# Tuning a nanobody against a DUF3224 protein

The target was a DUF3224 domain-containing protein from Candidatus Nitrosocosmicus arcticus.

Target sequence: MVLGDLAFEETGKFAGIRALPDGKVEATYQGTGKLFGTDYSSIYTGVATPHGGTLIAEFHGICTTKDGGSIGVWAHGRGRPTGSGLKASWRGGVIWQASSPKFARLNSVPGVWEFDVDEGGNFHLKVWEWK

Starting nanobody: DVQLVESGGGSVQAGGSLRLSCAASGKTPSDYVMGWFRQAPGKEREGVAAGAFRFGVAYYADSVKGRFTVSLDNAENTVYLQMNSLKPEDTALYYCAAGENVWFPWITPENYDYWGQGTQVTVSS

Co-folded model of the target and the binder:
């Protein structure tokens, strides 16, 4: 067991989806949350690729903390539809690039996340450090 | 848990227009990806257009872009396919279909759970 602290907890909403060639779906989404108690906002772009009865996800994003720092986000995972519309459950890993010393700890470890979306595109994200 | 009935097919000369209707009963079309497919004699069923109207999004096959439009009338629980500038190549049996989840390909028939019986469109030269 090597999971560390809960680093990010975030809620937000999908802003849009696009169907792409080869059965892929691109999505954009935005959120707000707390990173170790500091408020932040985020923007993401991701692509889901079907693979059998499940999905492969990749996404990239930027978190901007209230104190003006930025954190680059690169993530991959797996998803499974759990109902109609956008409803799905996603799990995966992430790496970061934090710009400020306050969050530099993120630059030395990866994270793991849980991302759950309802039918209408409202989501809840939790991210733990993997130490 | 949705039933789909297509109508509005018929014969038209090339360059003409038709509007197909897909009346839904049971659940509302806005809860689904609503797709239009067509099948010409001797050919495989192909995706023409699809919409996830709850999210304001539509997809069109290259062969129909700019000519066909999907729309939804929530009050009538009816999805429309407006077909303009019709060509003989558009001649086919047209099907309405509904799929549960937006994450799988919208033009792949296997991802759709509910199907109508089809309505014939014939475009003469």
């Amino acid at each position: 067991m090597v999971l560390g602290d809960l680093a990010f907890e975030e809620t937000g909403k999908f802003a849009g989806i696009r169907a792409l060639p080869d059965g892929k779906v691109e999505a954009t989404y935005q959120g707000t949350g707390k990173l170790f108690g500091t408020d932040y906002s985020s923007i993401y772009t991701g692509v889901a690729t079907p693979h059998g009865g499940t999905l492969i996800a990749e996404f990239h994003g930027i978190c901007t903390t209230k104190d003006g720092g930025s954190i680059g986000v690169w993530a991959h995972g797996r998803g499974r539809p759990t109902g109609s519309g956008l409803k799905a459950s996603w799990r995966g890993g992430v790496i970061w690039q934090a710009s400020s010393p306050k969050f530099a700890r993120l630059n030395s470890v990866p994270g793991v996340w849980e991302f759950d979306v309802d039918e209408g595109g409202n989501f809840h994200l939790k991210v733990w450090e993997w130490k | 848990d949705v039933q789909l009935v297509e109508s509005g097919g018929g014969s038209v000369q090339a360059g003409g227009s038709l509007r197909l209707s897909c009346a839904a009963s049971g659940k509302t079309p806005s809860d689904y990806v609503m797709g239009w497919f067509r099948q010409a004699p001797g050919k495989e069923r192909e995706g023409v257009a699809a919409g996830a109207f709850r999210f304001g999004v539509a997809y069109y096959a290259d062969s129909v872009k700019g000519r066909f439009t999907v729309s939804l009338d929530n009050a009538e629980n009816t999805v429309y396919l407006q077909m303009n500038s019709l060509k003989p190549e558009d001649t086919a049996l047209y099907y309405c279909a509904a799929g549960e989840n937006v994450w799988f390909p919208w033009i792949t028939p296997e991802n759709y759970d509910y199907w109508g019986q089809g309505t014939q469109v014939t475009v003469s030269s």

All structures and binding effects described here were predicted by computation, not measured.

## 1. F55H and V57M

The first variant changed two residues in the binder's CDR2 loop. Phe55 had rested against the target's Ile17, Gly85, Leu86 and Gly120, while Val57 also leaned on Ile17.

Compared with the starting design, the computed outcome was negative for binding. No reliable bound arrangement emerged, so the new contacts were unknown. A polar histidine may have suited that greasy patch less than phenylalanine, though the longer methionine could also have contributed. The starting design remained the running best.

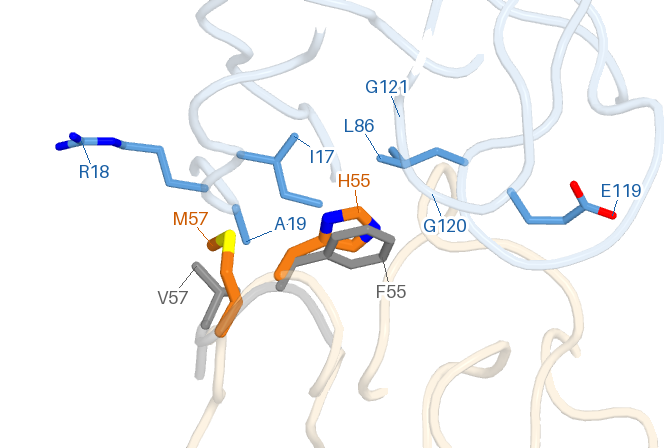
F55H and V57M near target Ile17, Ala19, Leu86 and Gly120, with old side chains gray, new ones orange and target residues blue. Here and below, any dashes link polar atoms that lie close in one sampled model; only those that persist from model to model count as bonds in the text.

## 2. P105D and W106L

In the binder's CDR3, Pro105 had touched target Gly23 and Pro50, and Trp106 had covered target Ile17 and Ala19.

The double change seemed to do little to predicted binding, and it was not kept. Asp105 still reached Gly23, but Leu106 had no lasting contact. Binder Val102 also lost target Ile17, and binder Phe104 lost target Pro50. The contacts did not explain why this thinner interface fared about as well.

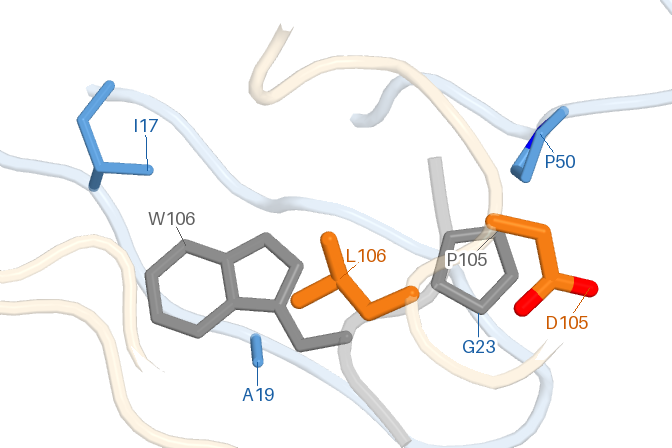
P105D and W106L beside target Ile17, Ala19, Gly23 and Pro50.

## 3. F55L and E100I

Leucine replaced the binder's Phe55 ring, which had sat by target Ile17 and Leu86. In CDR3, isoleucine replaced Glu100, whose backbone had hydrogen-bonded to that of target Gly85.

With these mutations, the nanobody was predicted to bind worse, and both were dropped. Its placement on the target was uncertain. A backbone bond can in principle survive a side-chain swap, so the lost ring was a plausible cause, but the branched isoleucine might also have shifted CDR3.

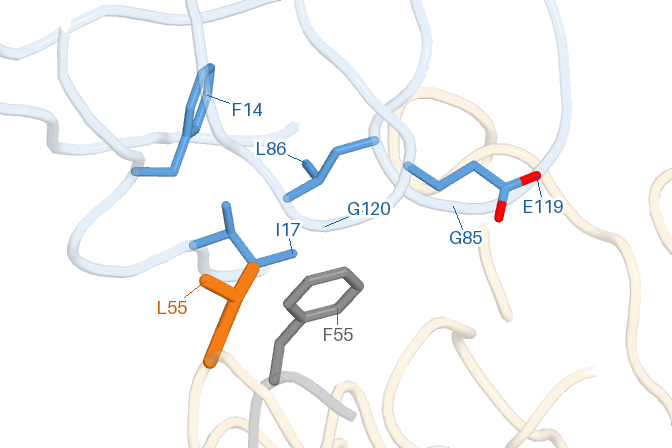
F55L among target Phe14, Ile17, Gly85, Leu86 and Gly120.

## 4. N101E

Asn101, in the binder's CDR3, had lain against target Pro81. Glutamate lengthened the side chain and added a negative charge.

The modelled interaction suffered badly, and the mutation was discarded. There was no dependable complex to inspect, but the space beside Pro81 may have been too tight for a longer residue, especially one whose charge needs surrounding water.

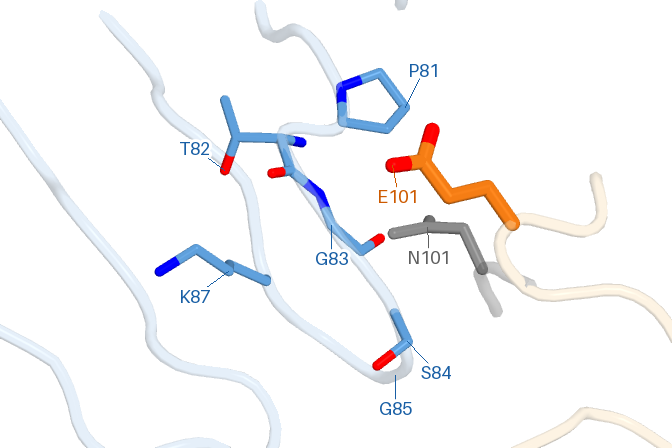
N101E laid onto the earlier design's pose, near target Pro81, Ser84, Gly85 and Lys87.

## 5. D31E and W106Y

The binder's Asp31, in CDR1, had only grazed target Ser84 and Gly85. Its Trp106 had spread across target Ile17 and Ala19.

The computed verdict was that the pair destabilized binding, so the running best stood. The variant found no convincing position on the target. Tyrosine is aromatic but smaller than tryptophan and may have covered the nonpolar surface less well, although its effect could not be separated from that of D31E.

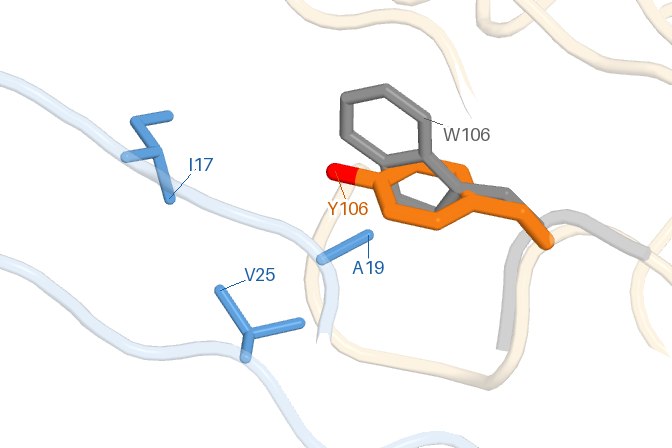
W106Y next to target Ile17, Ala19 and Val25.

## 6. V57P and W106Y

The same tyrosine mutation came with a proline in CDR2. Binder Val57 and Trp106 had both contacted target Ile17, with the tryptophan extending to Ala19.

Against the running best, the prediction was unfavorable for binding, and neither mutation was retained. The bound geometry was unresolved. Two setbacks sharing W106Y cast suspicion on the tyrosine without isolating it. Proline, which restricts the backbone and removes a hydrogen-bond donor, could have distorted CDR2 by itself.

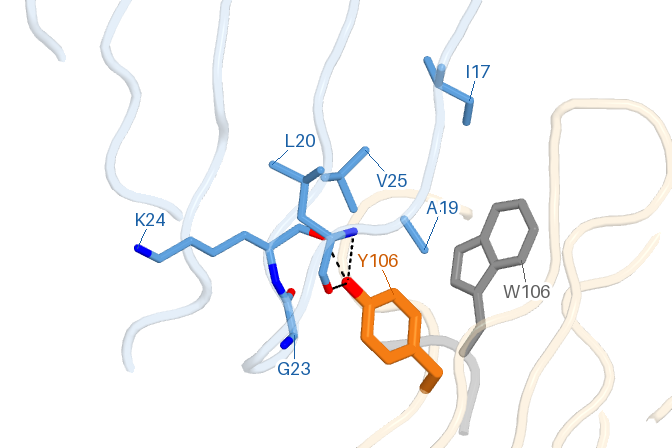
W106Y with target Ile17, Ala19, Leu20, Gly23 and Val25.

## 7. F55T

Here binder Phe55 changed alone. A small, polar threonine replaced the ring that had met target Ile17, Gly85, Leu86 and Gly120.

The change seemed to hurt predicted binding severely and was rejected. No trustworthy contacts could be read, but the loss could now be assigned to this position. Threonine was probably too short and too polar to span the surface between Ile17 and Leu86.

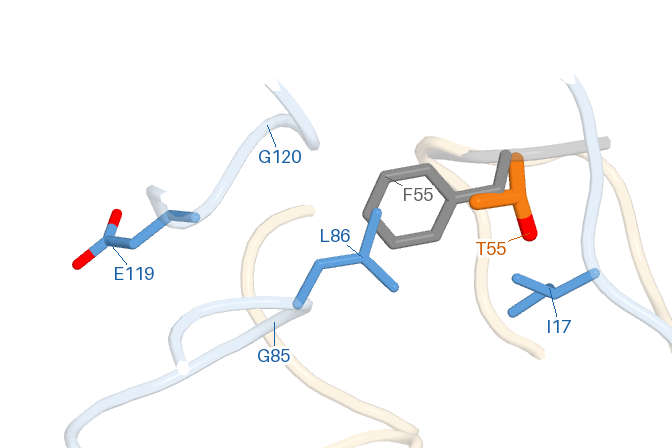
F55T facing target Ile17, Gly85, Leu86 and Gly120.

## 8. F55G and F104V

This variant removed two of the binder's aromatic rings. Phe55 had occupied the patch around target Ile17 and Leu86, while Phe104 in CDR3 had nestled against target Pro50, Gly53, Leu55 and Pro81.

The nanobody ended up binding far worse in the prediction, leaving the running best unchanged. It had no well-defined placement. Losing hydrophobic bulk from two loops was the likely cause, though the share due to F104V remained unknown.

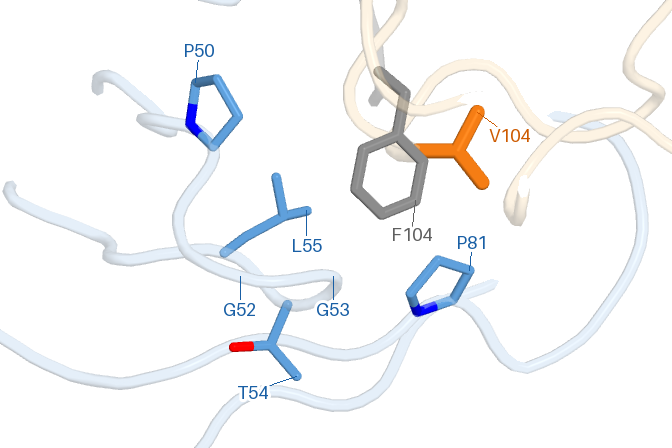
F104V beside target Pro50, Gly53, Leu55 and Pro81.

## 9. D31E and R54H

Arg54, in the binder's CDR2, had lain against target Glu119 and formed a salt bridge with it. Binder Asp31 had just brushed target Ser84 and Gly85.

The predicted interaction weakened, and the pair was set aside. The complex was too uncertain to show new contacts. Histidine is shorter than arginine and mostly uncharged at neutral pH, so it probably gave up the salt bridge, but D31E could not be cleared of blame.

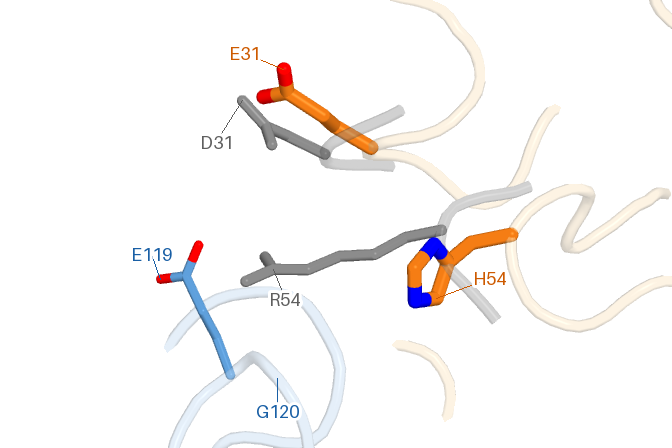
R54H and D31E, shown with target Glu119 and Gly120.

## 10. N101F

Binder Asn101, the CDR3 neighbor of target Pro81, became a large, nonpolar phenylalanine.

The prediction judged this strongly destabilizing for binding, and asparagine stayed. No credible bound structure resulted. Aromatic rings often stack well on proline, but both a charged and a hydrophobic replacement had now fared badly here. Each was larger than asparagine, which suggested a limit on size.

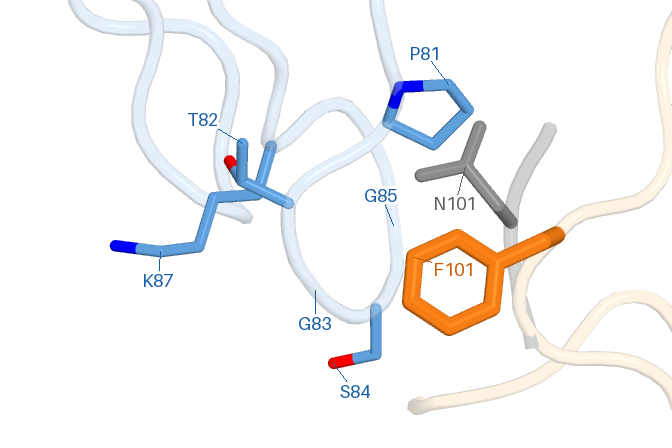
N101F overlaid on the earlier design's pose, by target Pro81, Gly83, Ser84 and Gly85.

## 11. P29A and A58T

These mutations fell at the binder's Pro29 in CDR1 and Ala58 in CDR2. Neither residue had been in regular contact with the target.

The computed outcome was positive for binding, and this variant became the running best. Ala29 and Thr58 made no consistent contact either, so the contacts offered no explanation. One or both may have helped indirectly by altering how the loops sat.

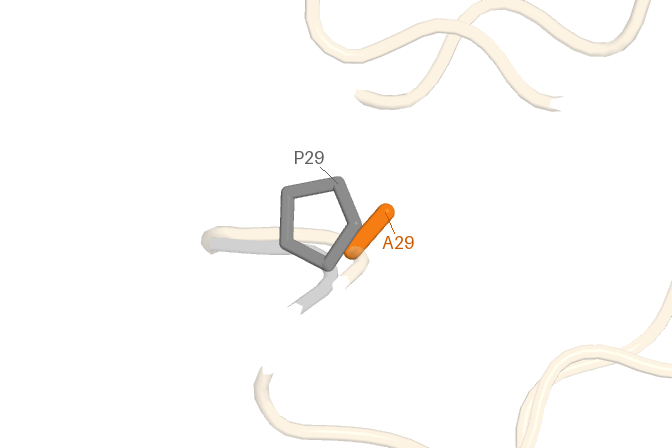
P29A, with no target residue near enough to be drawn.

## 12. F55H and E100T

In the new running best, binder Phe55 still met target Ile17, Gly85, Leu86 and Gly120. Binder Glu100 still shared a backbone hydrogen bond with Gly85.

Changing them to histidine and threonine appeared to hurt predicted binding greatly, and neither was adopted. The binding mode was unclear. Although E100T may have contributed, every variant lacking Phe55 had lost ground, consistent with a preference for a large nonpolar ring there.

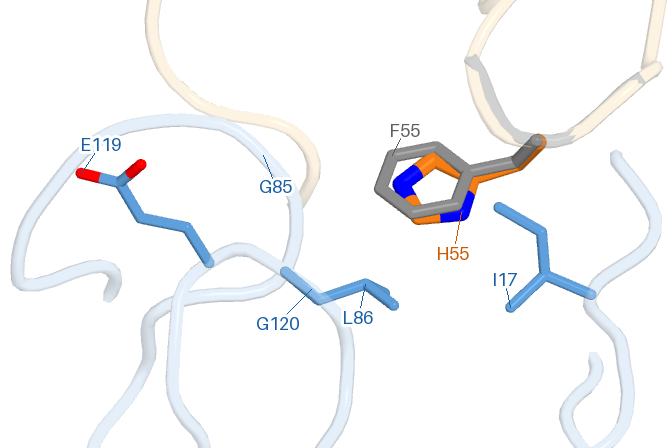
F55H placed on the earlier design's pose, near target Ile17, Gly85, Leu86 and Gly120.

## 13. W106Q

In the running best, binder Trp106 rested on target Ala19. Glutamine exchanged its broad ring system for a flexible polar amide.

With W106Q, the nanobody was expected to bind far worse, so tryptophan was retained. The variant could not be placed reliably. Tryptophan may have braced CDR3 as well as covering Ala19. Since leucine had been tolerated alongside P105D, nonpolar character perhaps mattered more than the ring itself, which would also fit the setbacks with hydroxyl-bearing tyrosine.

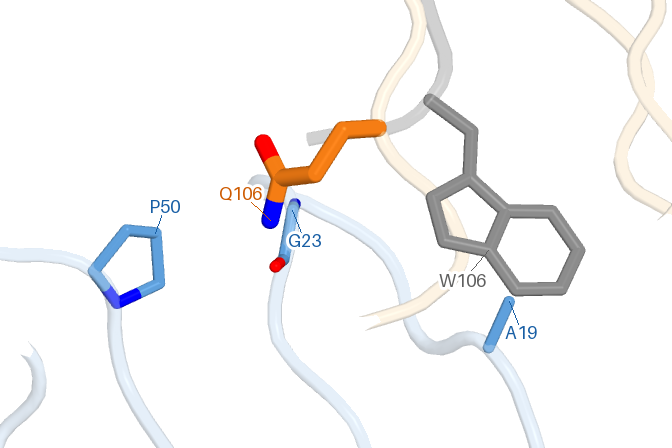
W106Q superimposed on the earlier design's pose, with target Ala19, Gly23 and Pro50.

## 14. Y59F

Tyr59, in the binder's CDR2, had also touched target Ala19. Phenylalanine preserved its ring and removed only the hydroxyl.

The modelled interaction was essentially unaffected, and the running best kept tyrosine. Phe59 still lay against Ala19, suggesting that the ring supplied the contact and the hydroxyl added little.

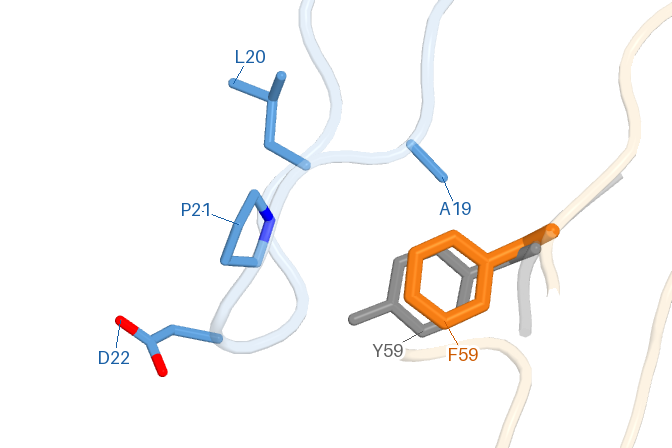
Y59F alongside target Ala19, Leu20, Pro21 and Asp22.

## 15. N101T

Binder Asn101, still against target Pro81, became threonine, a compact, branched residue with a hydroxyl.

The computed verdict was stabilizing for binding, and N101T joined the running best. Thr101 kept the Pro81 contact and added a hydrogen bond to the backbone of target Gly85. Next door, binder Glu100 gained a hydrogen bond to target Ser84. Threonine apparently fitted where glutamate and phenylalanine had not, offering a polar partner to the target loop at short range.

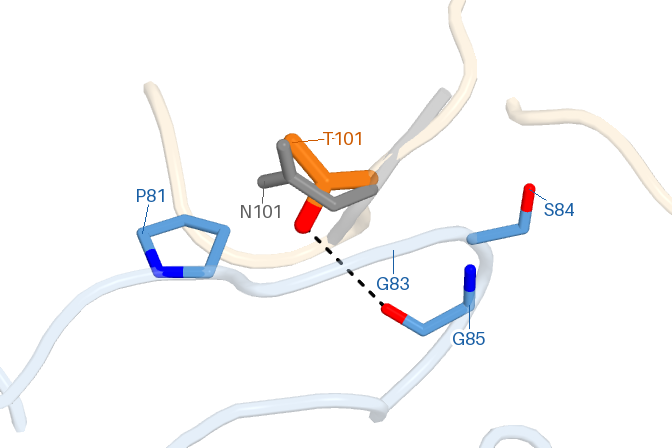
N101T beside target Pro81, Gly83, Ser84 and Gly85.

## 16. E100K and I107L

Both mutations lay in the binder's CDR3. Glu100 had hydrogen-bonded to target Ser84 and, backbone to backbone, to target Gly85. Ile107 had no persistent partner on the target.

Relative to the running best, the predicted effect on binding was favorable, and both were kept. Lys100 preserved the backbone bond and lay against Ser84 without the hydrogen bond to it, while Leu107 stayed off the interface. The contacts did not clearly account for the gain, which could have come from the charge reversal, from leucine adjusting the loop, or from both.

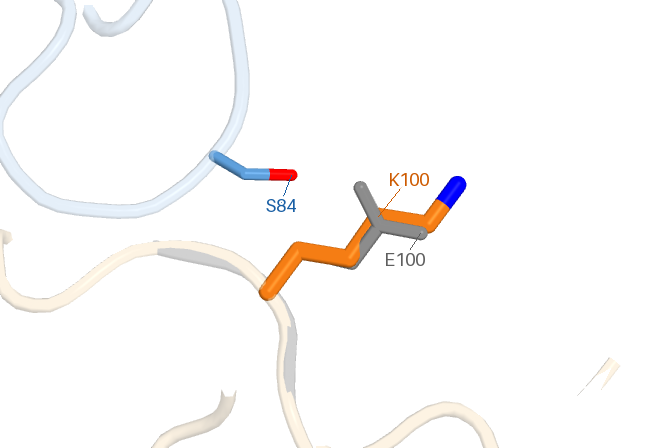
E100K next to target Ser84.

## What this target wants from a binder

The best design overall was variant 16, carrying P29A, A58T, E100K, N101T and I107L. It was predicted to bind far better than the starting nanobody, with a well-defined interface.

Final nanobody: DVQLVESGGGSVQAGGSLRLSCAASGKTASDYVMGWFRQAPGKEREGVAAGAFRFGVTYYADSVKGRFTVSLDNAENTVYLQMNSLKPEDTALYYCAAGKTVWFPWLTPENYDYWGQGTQVTVSS

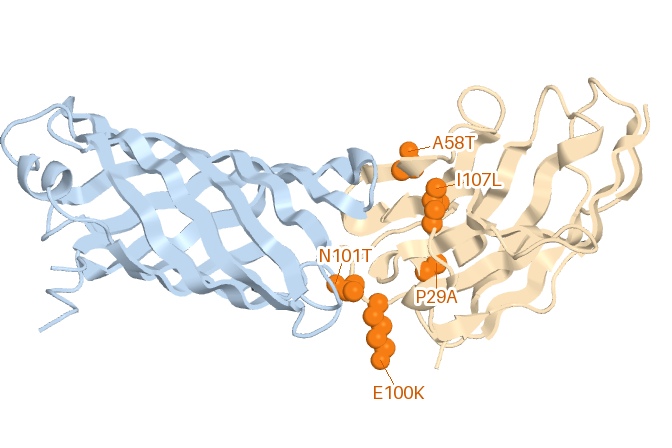
The whole final complex, with the target pale blue, the binder pale orange and side chains that differ from the start as orange spheres.

The predictions favored hydrophobic side chains spread across the target's strands. Binder Trp103 contacted target Phe14, Val25, Ala48, Leu55, Pro81, Leu86, Ala88 and Trp90, and hydrogen-bonded to the Leu86 backbone. Like its neighbor Val102, it was never mutated, so its importance was inferred from structure alone. Around them, the favored binder had phenylalanine at 55 for target Ile17 and Leu86, phenylalanine at 104 for target Pro50 and Leu55, and a bulky nonpolar residue at 106 by target Ala19. Either tyrosine or phenylalanine served at binder position 59.

Along the target loop around Gly85, the predictions favored hydrogen bonds to the backbone, made by the main chain of binder residues 100 and 102 and by a compact threonine at 101. Binder position 100 accommodated lysine. The early salt bridge from binder Arg54 to target Glu119 was not among the final contacts, so it appeared less central.

The changes to avoid, on these predictions, were shrinking binder Phe55 or making it polar, placing a long or bulky residue at 101, and putting a polar one at 106. Loop positions away from the target also deserved attention, since changing 29 and 58 together improved computed binding without either residue gaining a contact.